The target is the exodeoxyribonuclease 7 small subunit from Bacillota.

Target sequence (residues unprefixed below): MKKGMTFEESIARLEEIVAALDEEALSLEEGLKLYEEGVKLADACGKTLENARLKLETLSPQAQQPADGQKE

Starting antibody Fv (heavy chain H: and light chain L:, each numbered sequentially): VH: QVQLVQSGGGVVQPGRSLKLSCLASGYKFTSYAMNWVKQRPGRGLEWIGRILPISGIIHYNQDFKDRFTISRDKSKNTLYLQMNSLRPEDTAVYYCARLSVRSFSDWGQGTLVTVSS VL: DIQMTQSPSTLSASVGDRVTITCKASENIDDDLSWYQQKPGKAPKLLIYGASKLQTGVPSRFSGSGSGTDFTLTISSLQPDDFATYYCGQYDPLSWTFGQGTKVEVK

Structure prediction before any mutation:
Amino acid sequence: MKKGMTFEESIARLEEIVAALDEEALSLEEGLKLYEEGVKLADACGKTLENARLKLETLSPQAQQPADGQKE
Amino acid sequence: QVQLVQSGGGVVQPGRSLKLSCLASGYKFTSYAMNWVKQRPGRGLEWIGRILPISGIIHYNQDFKDRFTISRDKSKNTLYLQMNSLRPEDTAVYYCARLSVRSFSDWGQGTLVTVSS
Amino acid sequence: DIQMTQSPSTLSASVGDRVTITCKASENIDDDLSWYQQKPGKAPKLLIYGASKLQTGVPSRFSGSGSGTDFTLTISSLQPDDFATYYCGQYDPLSWTFGQGTKVEVK
Repeated sequence: MKKGMTFEESIARLEEIVAALDEEALSLEEGLKLYEEGVKLADACGKTLENARLKLETLSPQAQQPADGQKE
Repeated sequence: QVQLVQSGGGVVQPGRSLKLSCLASGYKFTSYAMNWVKQRPGRGLEWIGRILPISGIIHYNQDFKDRFTISRDKSKNTLYLQMNSLRPEDTAVYYCARLSVRSFSDWGQGTLVTVSS
Repeated sequence: DIQMTQSPSTLSASVGDRVTITCKASENIDDDLSWYQQKPGKAPKLLIYGASKLQTGVPSRFSGSGSGTDFTLTISSLQPDDFATYYCGQYDPLSWTFGQGTKVEVK
């Protein structure tokens, strides 16, 4: 399938989309196309960030504290 | 009505500099990435680089990064291409183009630059 | 970078002919391909975006197809106004690439 965009590529494109969606004269058709692309990119970026967060938690066991680690 | 009106070209000797201009109208200038594209005589289209709409971060084709600089003046709705240390192979028509929906939806009329000794 | 290869480089045709131009990407680009028409002394004009979607104001005799690596621009019945050079372009937010062009000229 299509080679995935890097995170940096996706963020750059999202900036373009967000800026374009703010334009008052944007047609409904153009707006829908940009919105669809933006949602897909935002979802992909969100998954990338979540995977990075989970990896950092694995490398830092303190972030995975047991639910019952309580002491008063 | 989207319009991109270009200016600043001409005939120059090798080693000199030129600054090309692209005046935009008919849309919110900061809502779209703006691009420069080169076309040598009898050759295809070659992307030079672009400036992002909000951050103003610029990305270049590596072939041009050392000698060409993209900039803009948001108050004048104008995109610029500064071309330094010009060489005969820089002889080309230079287009500015607006990026929309993964395509170049609007193009300037082109500016001819001729580098000749 | 992704390389775009068009064929043929030059095509001789008559008014009324069905014209087919191909563009091949060096790797999968899904539908991130656009087609442009350029007449001598003029700027390129967007015809097709998203591989198959017709830009507003472009005659319906133009159509695009393909996805992945192989793409086709078709002119169903060539008109006098269609003698021009055609380029495919591949979107990449950090790098754009174009095919080398296909000149459609009078037979």

Every structure and binding effect here comes from computation, not experiment.

## Design 1: heavy-chain loops

The starting antibody has no reliable pose, so its contacts are unknown. What's the verdict on H:p.Ser31Asn, H:p.Tyr32His and H:p.Ser100Arg?

Prediction: favourable, with improved binding. H:Asn31 hydrogen-bonds to Ala19's backbone and rests against Glu23, which H:His32 grazes. H:Arg100 forms salt bridges with Glu23 and Glu30. Positive charge plausibly suits this acidic patch, though no change is tested alone. This becomes the parent.

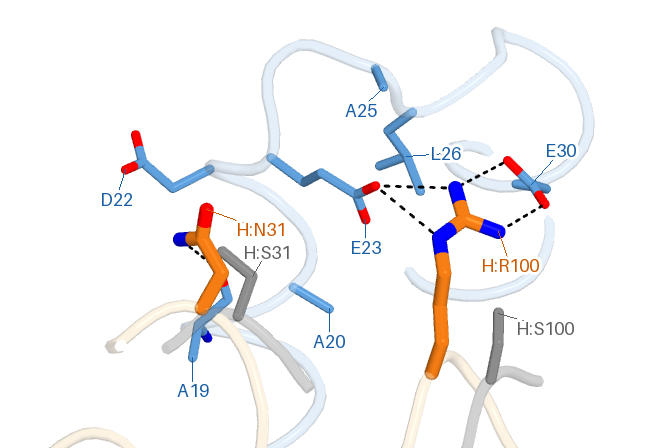
H:p.Ser31Asn and H:p.Ser100Arg near Ala19, Glu23 and Glu30, with old side chains gray, new ones orange and target residues blue. In every panel, a dashed line is a polar contact in that particular model; the text counts only contacts that most of the models share.

## Design 2: H:Arg98

H:Arg98, in CDR-H3, makes no lasting target contact. Is H:p.Arg98Glu better, worse or the same as the parent?

Prediction: worse, without a dependable pose. Contacts don't explain this; the reversed charge may disturb the loop or repel the acidic target.

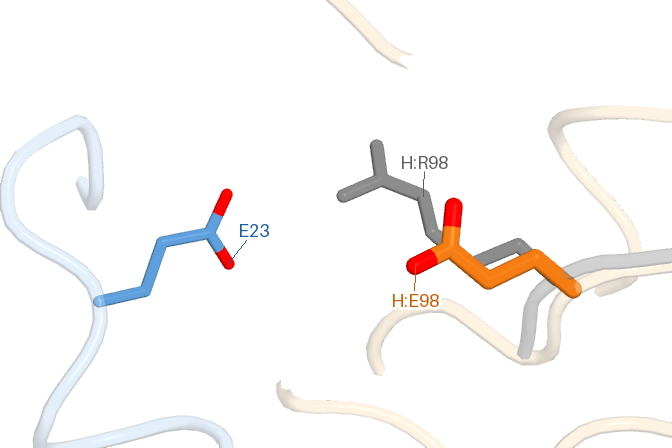
H:p.Arg98Glu with the target's Glu23.

## Design 3: H:Ser55 and L:Asn28

H:Ser55 hydrogen-bonds to Glu15 through side chain and backbone, while L:Asn28 brushes Lys2 and Lys3. Is binding worse after H:p.Ser55Asp and L:p.Asn28Asp?

Prediction: yes, it is worse. The pose shifts, L:Asp28 has no steady partner, and H:Asp55 sits near Glu15. Trading hydrogen bonds for repulsion probably contributes.

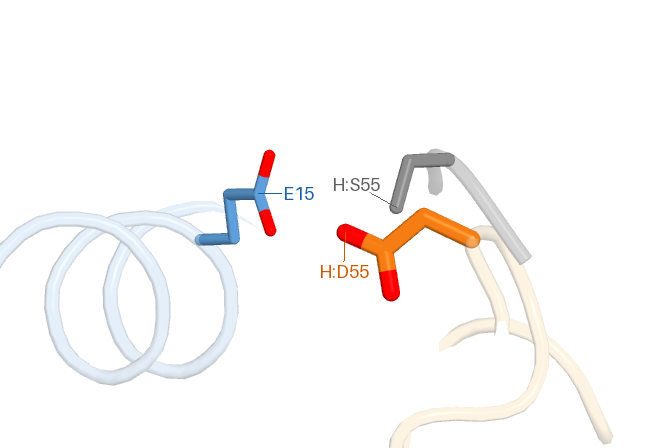
H:p.Ser55Asp with the target's Glu15.

## Design 4: H:Lys28 and H:Ser55

H:Lys28 forms a salt bridge with Asp22, and H:Ser55 bonds to Glu15. With H:p.Lys28Glu and H:p.Ser55His, would the antibody hold on more firmly?

Prediction: no, less firmly, and its placement becomes uncertain. Glutamate could repel Asp22, and histidine may be too bulky for serine's spot.

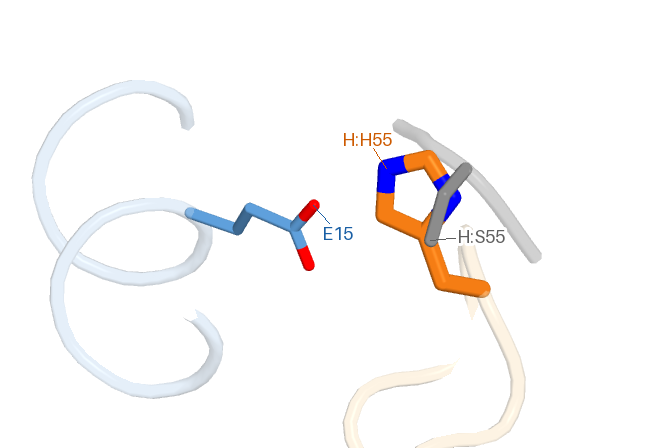
H:p.Ser55His beside the target's Glu15.

## Design 5: H:Ile54 and L:Asp32

H:Ile54 nestles against Glu15, Val18 and Ala19, its backbone bonding to Glu15. L:Asp32 pairs with Lys2. What's the verdict on H:p.Ile54Val and L:p.Asp32Glu?

Prediction: unfavourable, with weaker binding and no trustworthy pose. Both changes preserve chemistry but alter length, so reach may matter at either site.

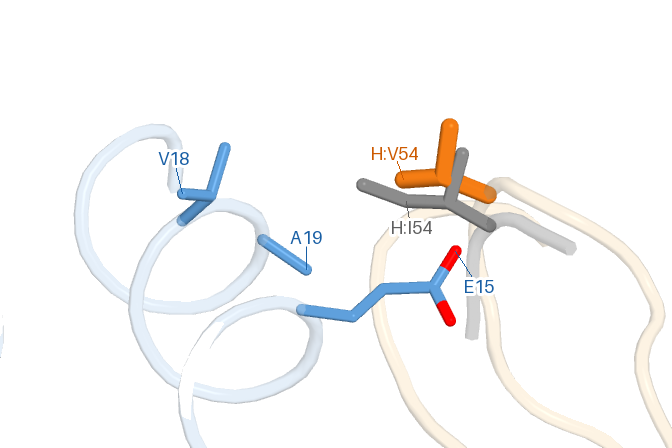
H:p.Ile54Val with Glu15, Val18 and Ala19.

## Design 6: H:Arg50, H:Leu52 and L:Asp32

H:Arg50 pairs with Glu16, H:Leu52 lies against Ala12, Glu15 and Glu16, and L:Asp32 pairs with Lys2. Do H:p.Arg50Lys, H:p.Leu52Ile and L:p.Asp32Pro leave binding better, worse or the same?

Prediction: far worse, with no clear pose. Proline removes a charge and may distort CDR-L1, while the other changes could spoil the fit around Glu16.

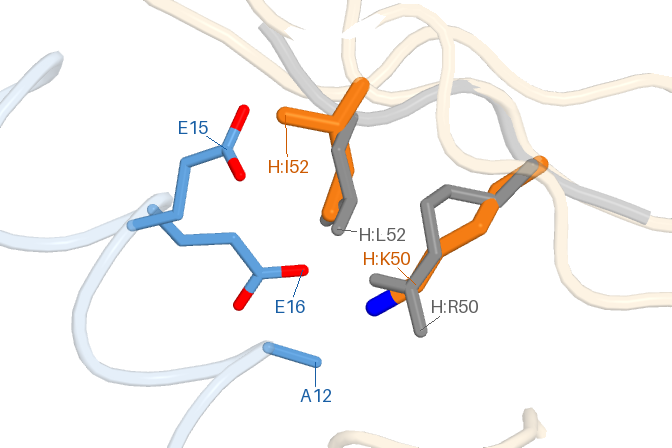
H:p.Leu52Ile and H:p.Arg50Lys overlaid on the parent's pose, with Ala12, Glu15 and Glu16.

## Design 7: L:Asp92

L:Asp92, in CDR-L3, sits near the similarly charged Glu9. Is binding worse after L:p.Asp92Phe?

Prediction: no, it is far better. L:Phe92 packs against Lys2, Lys3 and Met5, and H:Val101 gains contact with Glu30 and Leu34. Relieving repulsion while adding nonpolar surface is the likely reason. This becomes the parent.

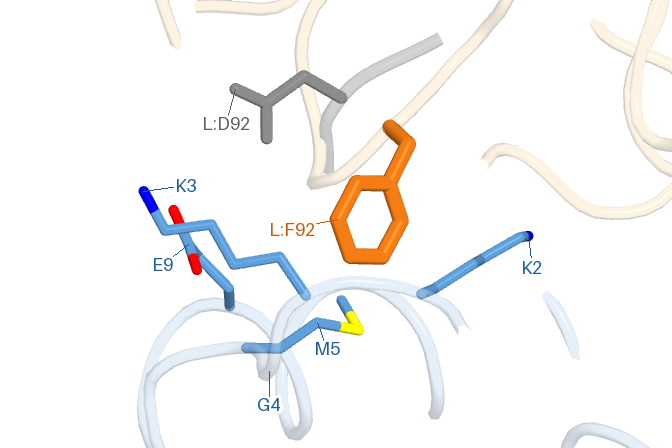
L:p.Asp92Phe with Lys2, Lys3, Met5 and Glu9.

## Design 8: L:Ile29

L:Ile29, in CDR-L1, only skims Lys2. Would L:p.Ile29Asp give a firmer hold?

Prediction: no, a looser one. L:Asp29 forms a salt bridge with Lys2, but H:Leu99 and H:Val101 lose packing, and L:Lys53 approaches the like-charged Lys33. The new bridge apparently cannot offset these costs.

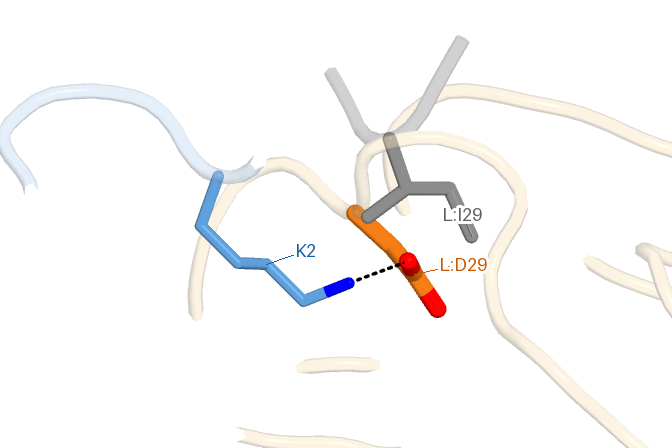
L:p.Ile29Asp with the target's Lys2.

## Design 9: H:Thr30 and L:Leu94

H:Thr30 grazes Ala19, while L:Leu94 rests on Glu9, Ala12 and Arg13. What's the verdict on H:p.Thr30Val and L:p.Leu94Arg?

Prediction: strongly unfavourable, with much weaker binding. H:Val30 still grazes Ala19, but L:Arg94 keeps only Glu9, and salt bridges to Asp22 and Lys33 disappear elsewhere. Arginine may fit poorly beside the positive Arg13.

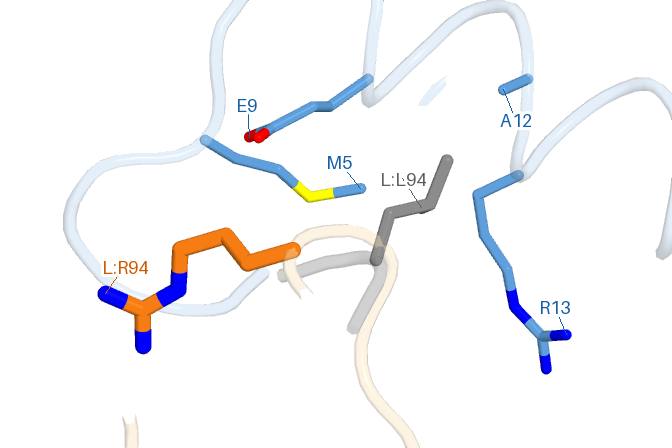
L:p.Leu94Arg with Glu9, Ala12 and Arg13.

## Design 10: H:Asn31 and H:Leu99

H:Asn31 hydrogen-bonds to the backbone at Ala19 and Ala20, and H:Leu99 leans on Glu16. Is the design with H:p.Asn31Leu and H:p.Leu99Phe better, worse or the same?

Prediction: worse. H:Phe99 still meets Glu16, while H:Leu31 merely packs against Ala19 and Asp22. H:Lys28 also loses its salt bridge. Packing seems a poor substitute for those hydrogen bonds.

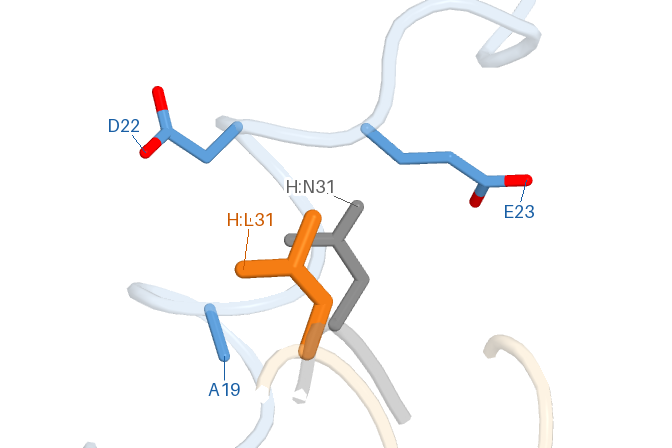
H:p.Asn31Leu with Ala19, Asp22 and Glu23.

## Design 11: L:Tyr91 and L:Pro93

L:Tyr91 touches and hydrogen-bonds to Glu16, while L:Pro93 sits against Met5 and Glu9. Is binding worse after L:p.Tyr91Arg and L:p.Pro93Asp?

Prediction: yes, it weakens. L:Arg91 pairs with Glu16 but lies near Arg13, and H:Arg50 loses its own Glu16 bridge. L:Asp93 contacts Lys2 instead of proline's partners. The added charges seem to cost more than they bring.

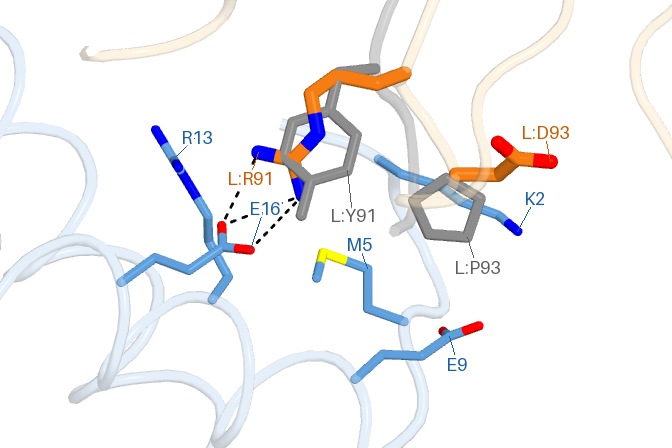
L:p.Tyr91Arg and L:p.Pro93Asp with Lys2, Met5, Glu9, Arg13 and Glu16.

## Design 12: H:Arg102 and L:Ile29

H:Arg102 pairs with Glu37 and touches Arg13, its charge close to both Arg13 and Lys2. L:Ile29 skims Lys2. Would H:p.Arg102Lys with L:p.Ile29Asp hold the target more firmly?

Prediction: yes, more firmly. H:Lys102 keeps the Glu37 bridge and stays against Arg13, but is no longer near Lys2, which L:Asp29 only brushes. Since L:p.Ile29Asp alone fared worse, lysine appears to make the difference, perhaps by easing repulsion. Both changes enter the new parent.

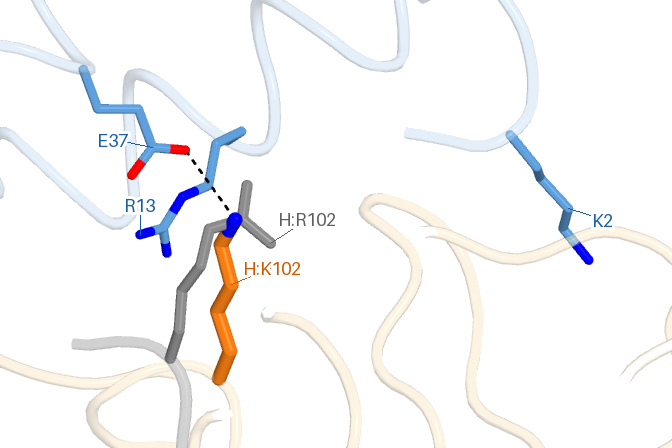
H:p.Arg102Lys with Lys2, Arg13 and Glu37.

## Design 13: H:Leu99 and H:Arg100

H:Leu99 now just grazes Glu16, while H:Arg100 bridges Glu23 and Glu30. What's the verdict on H:p.Leu99Phe and H:p.Arg100Pro?

Prediction: strongly unfavourable for binding. H:Phe99 packs against Glu16, but H:Pro100 only skims Glu16 and Ala20, and H:Lys102 loses Glu37. The vanished salt bridges are the likeliest cause.

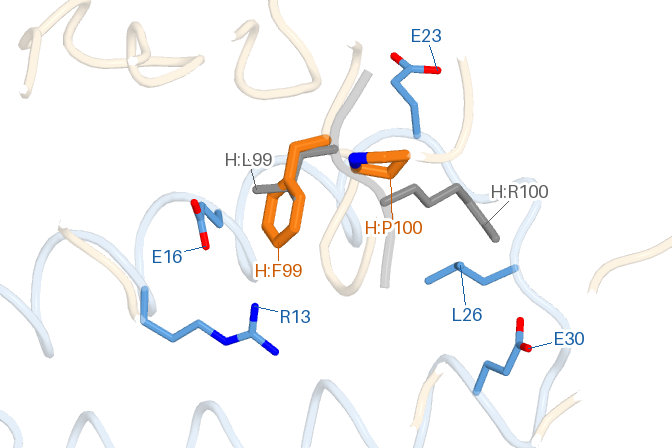
H:p.Arg100Pro and H:p.Leu99Phe with Glu16, Glu23 and Glu30.

## Design 14: H:Ile54

H:Ile54 covers Glu15, Val18 and Ala19, with a backbone hydrogen bond to Glu15. Is H:p.Ile54Leu better, worse or the same?

Prediction: worse. H:Leu54 retains only Ala19, and neighbouring H:Leu52 and H:Pro53 lose packing too. With valine's earlier result, this suggests that both isoleucine's length and its branching matter.

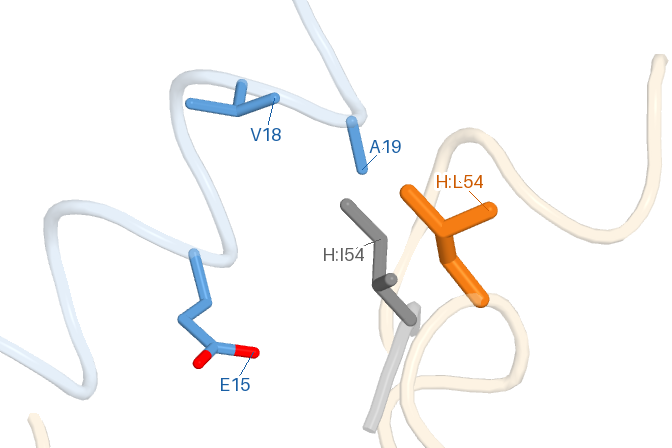
H:p.Ile54Leu with Glu15, Val18 and Ala19.

## Design 15: H:Leu52, L:Asp29 and L:Phe92

H:Leu52 rests on Ala12 and Glu15, L:Asp29 brushes Lys2, and L:Phe92 has no steady contact in this parent. Is binding worse after H:p.Leu52Tyr, L:p.Asp29Arg and L:p.Phe92Tyr?

Prediction: yes, far worse. H:Tyr52 bonds to Glu15's backbone but leaves Ala12, L:Tyr92 meets Met5 and Glu9, and L:Arg29 finds no stable partner. The pose shifts, perhaps to accommodate bulkier side chains, and H:Asn31 loses Ala19 and Glu23.

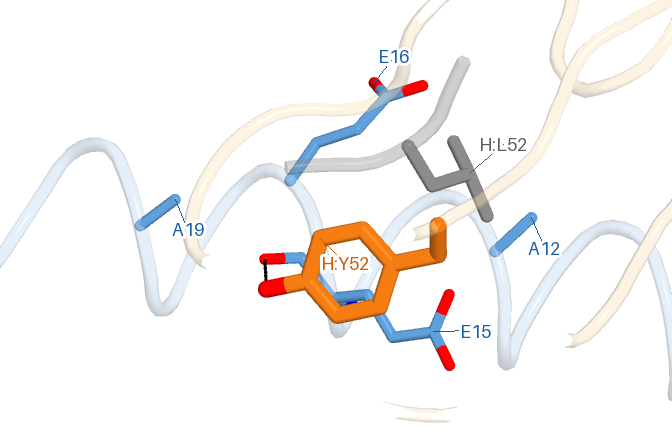
H:p.Leu52Tyr with Ala12, Glu15, Glu16 and Ala19.

## Design 16: H:Lys28

H:Lys28, in CDR-H1, pairs with Asp22. Would H:p.Lys28Ile give a firmer hold?

Prediction: no, about as firm as before, so the parent stays. H:Ile28 makes no lasting contact, and H:Asn31 also loses its bond to Asp22. These interactions apparently add little, perhaps because water competes for them.

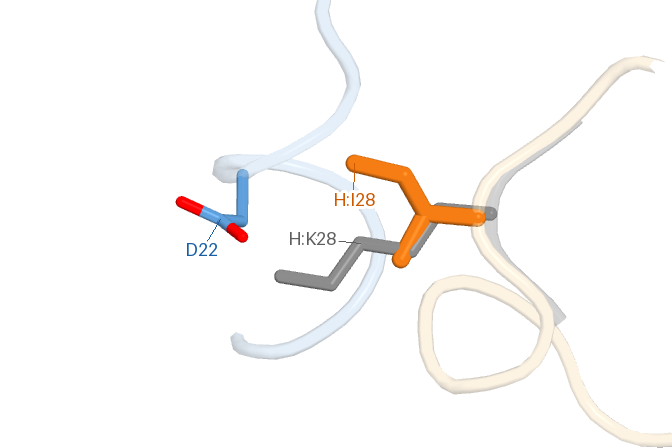
H:p.Lys28Ile with the target's Asp22.

## What the target wants

Design 12 is the best overall, with a confidently modelled interface and far better predicted binding than the start. It carries H:p.Ser31Asn, H:p.Tyr32His, H:p.Ser100Arg, H:p.Arg102Lys, L:p.Ile29Asp and L:p.Asp92Phe.

Final sequence: VH: QVQLVQSGGGVVQPGRSLKLSCLASGYKFTNHAMNWVKQRPGRGLEWIGRILPISGIIHYNQDFKDRFTISRDKSKNTLYLQMNSLRPEDTAVYYCARLRVKSFSDWGQGTLVTVSS VL: DIQMTQSPSTLSASVGDRVTITCKASENDDDDLSWYQQKPGKAPKLLIYGASKLQTGVPSRFSGSGSGTDFTLTISSLQPDDFATYYCGQYFPLSWTFGQGTKVEVK

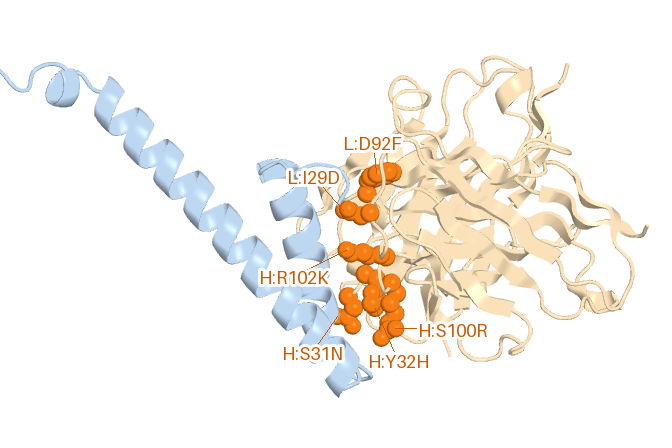
The final complex, with the target pale blue, the binder pale orange and side chains that differ from the start as orange spheres.

The predictions favour positive charge in CDR-H3, with H:Arg100 reaching Glu23 and Glu30 and H:Lys102 reaching Glu37. They favour small hydrogen-bonding side chains at H:Asn31, facing Ala19's backbone, and H:Ser55, facing Glu15. Between Ala12 and Ala19, they prefer the close nonpolar fit of H:Leu52, H:Pro53 and especially H:Ile54.

In CDR-L3, they favour uncharged residues: L:Tyr91 at Arg13 and Glu16, L:Pro93 and L:Leu94 around Glu9, and phenylalanine over aspartate at L:92, even without a steady contact.

They disfavour acids near Glu9 or Glu15, extra arginines beside Arg13, reversing H:Arg98's charge and reshaping CDR-H2's side chains, though many of these changes were tested only in combination. A salt bridge alone guarantees little: the one to Asp22 appears dispensable, and gaining one to Lys2 does not improve predicted binding.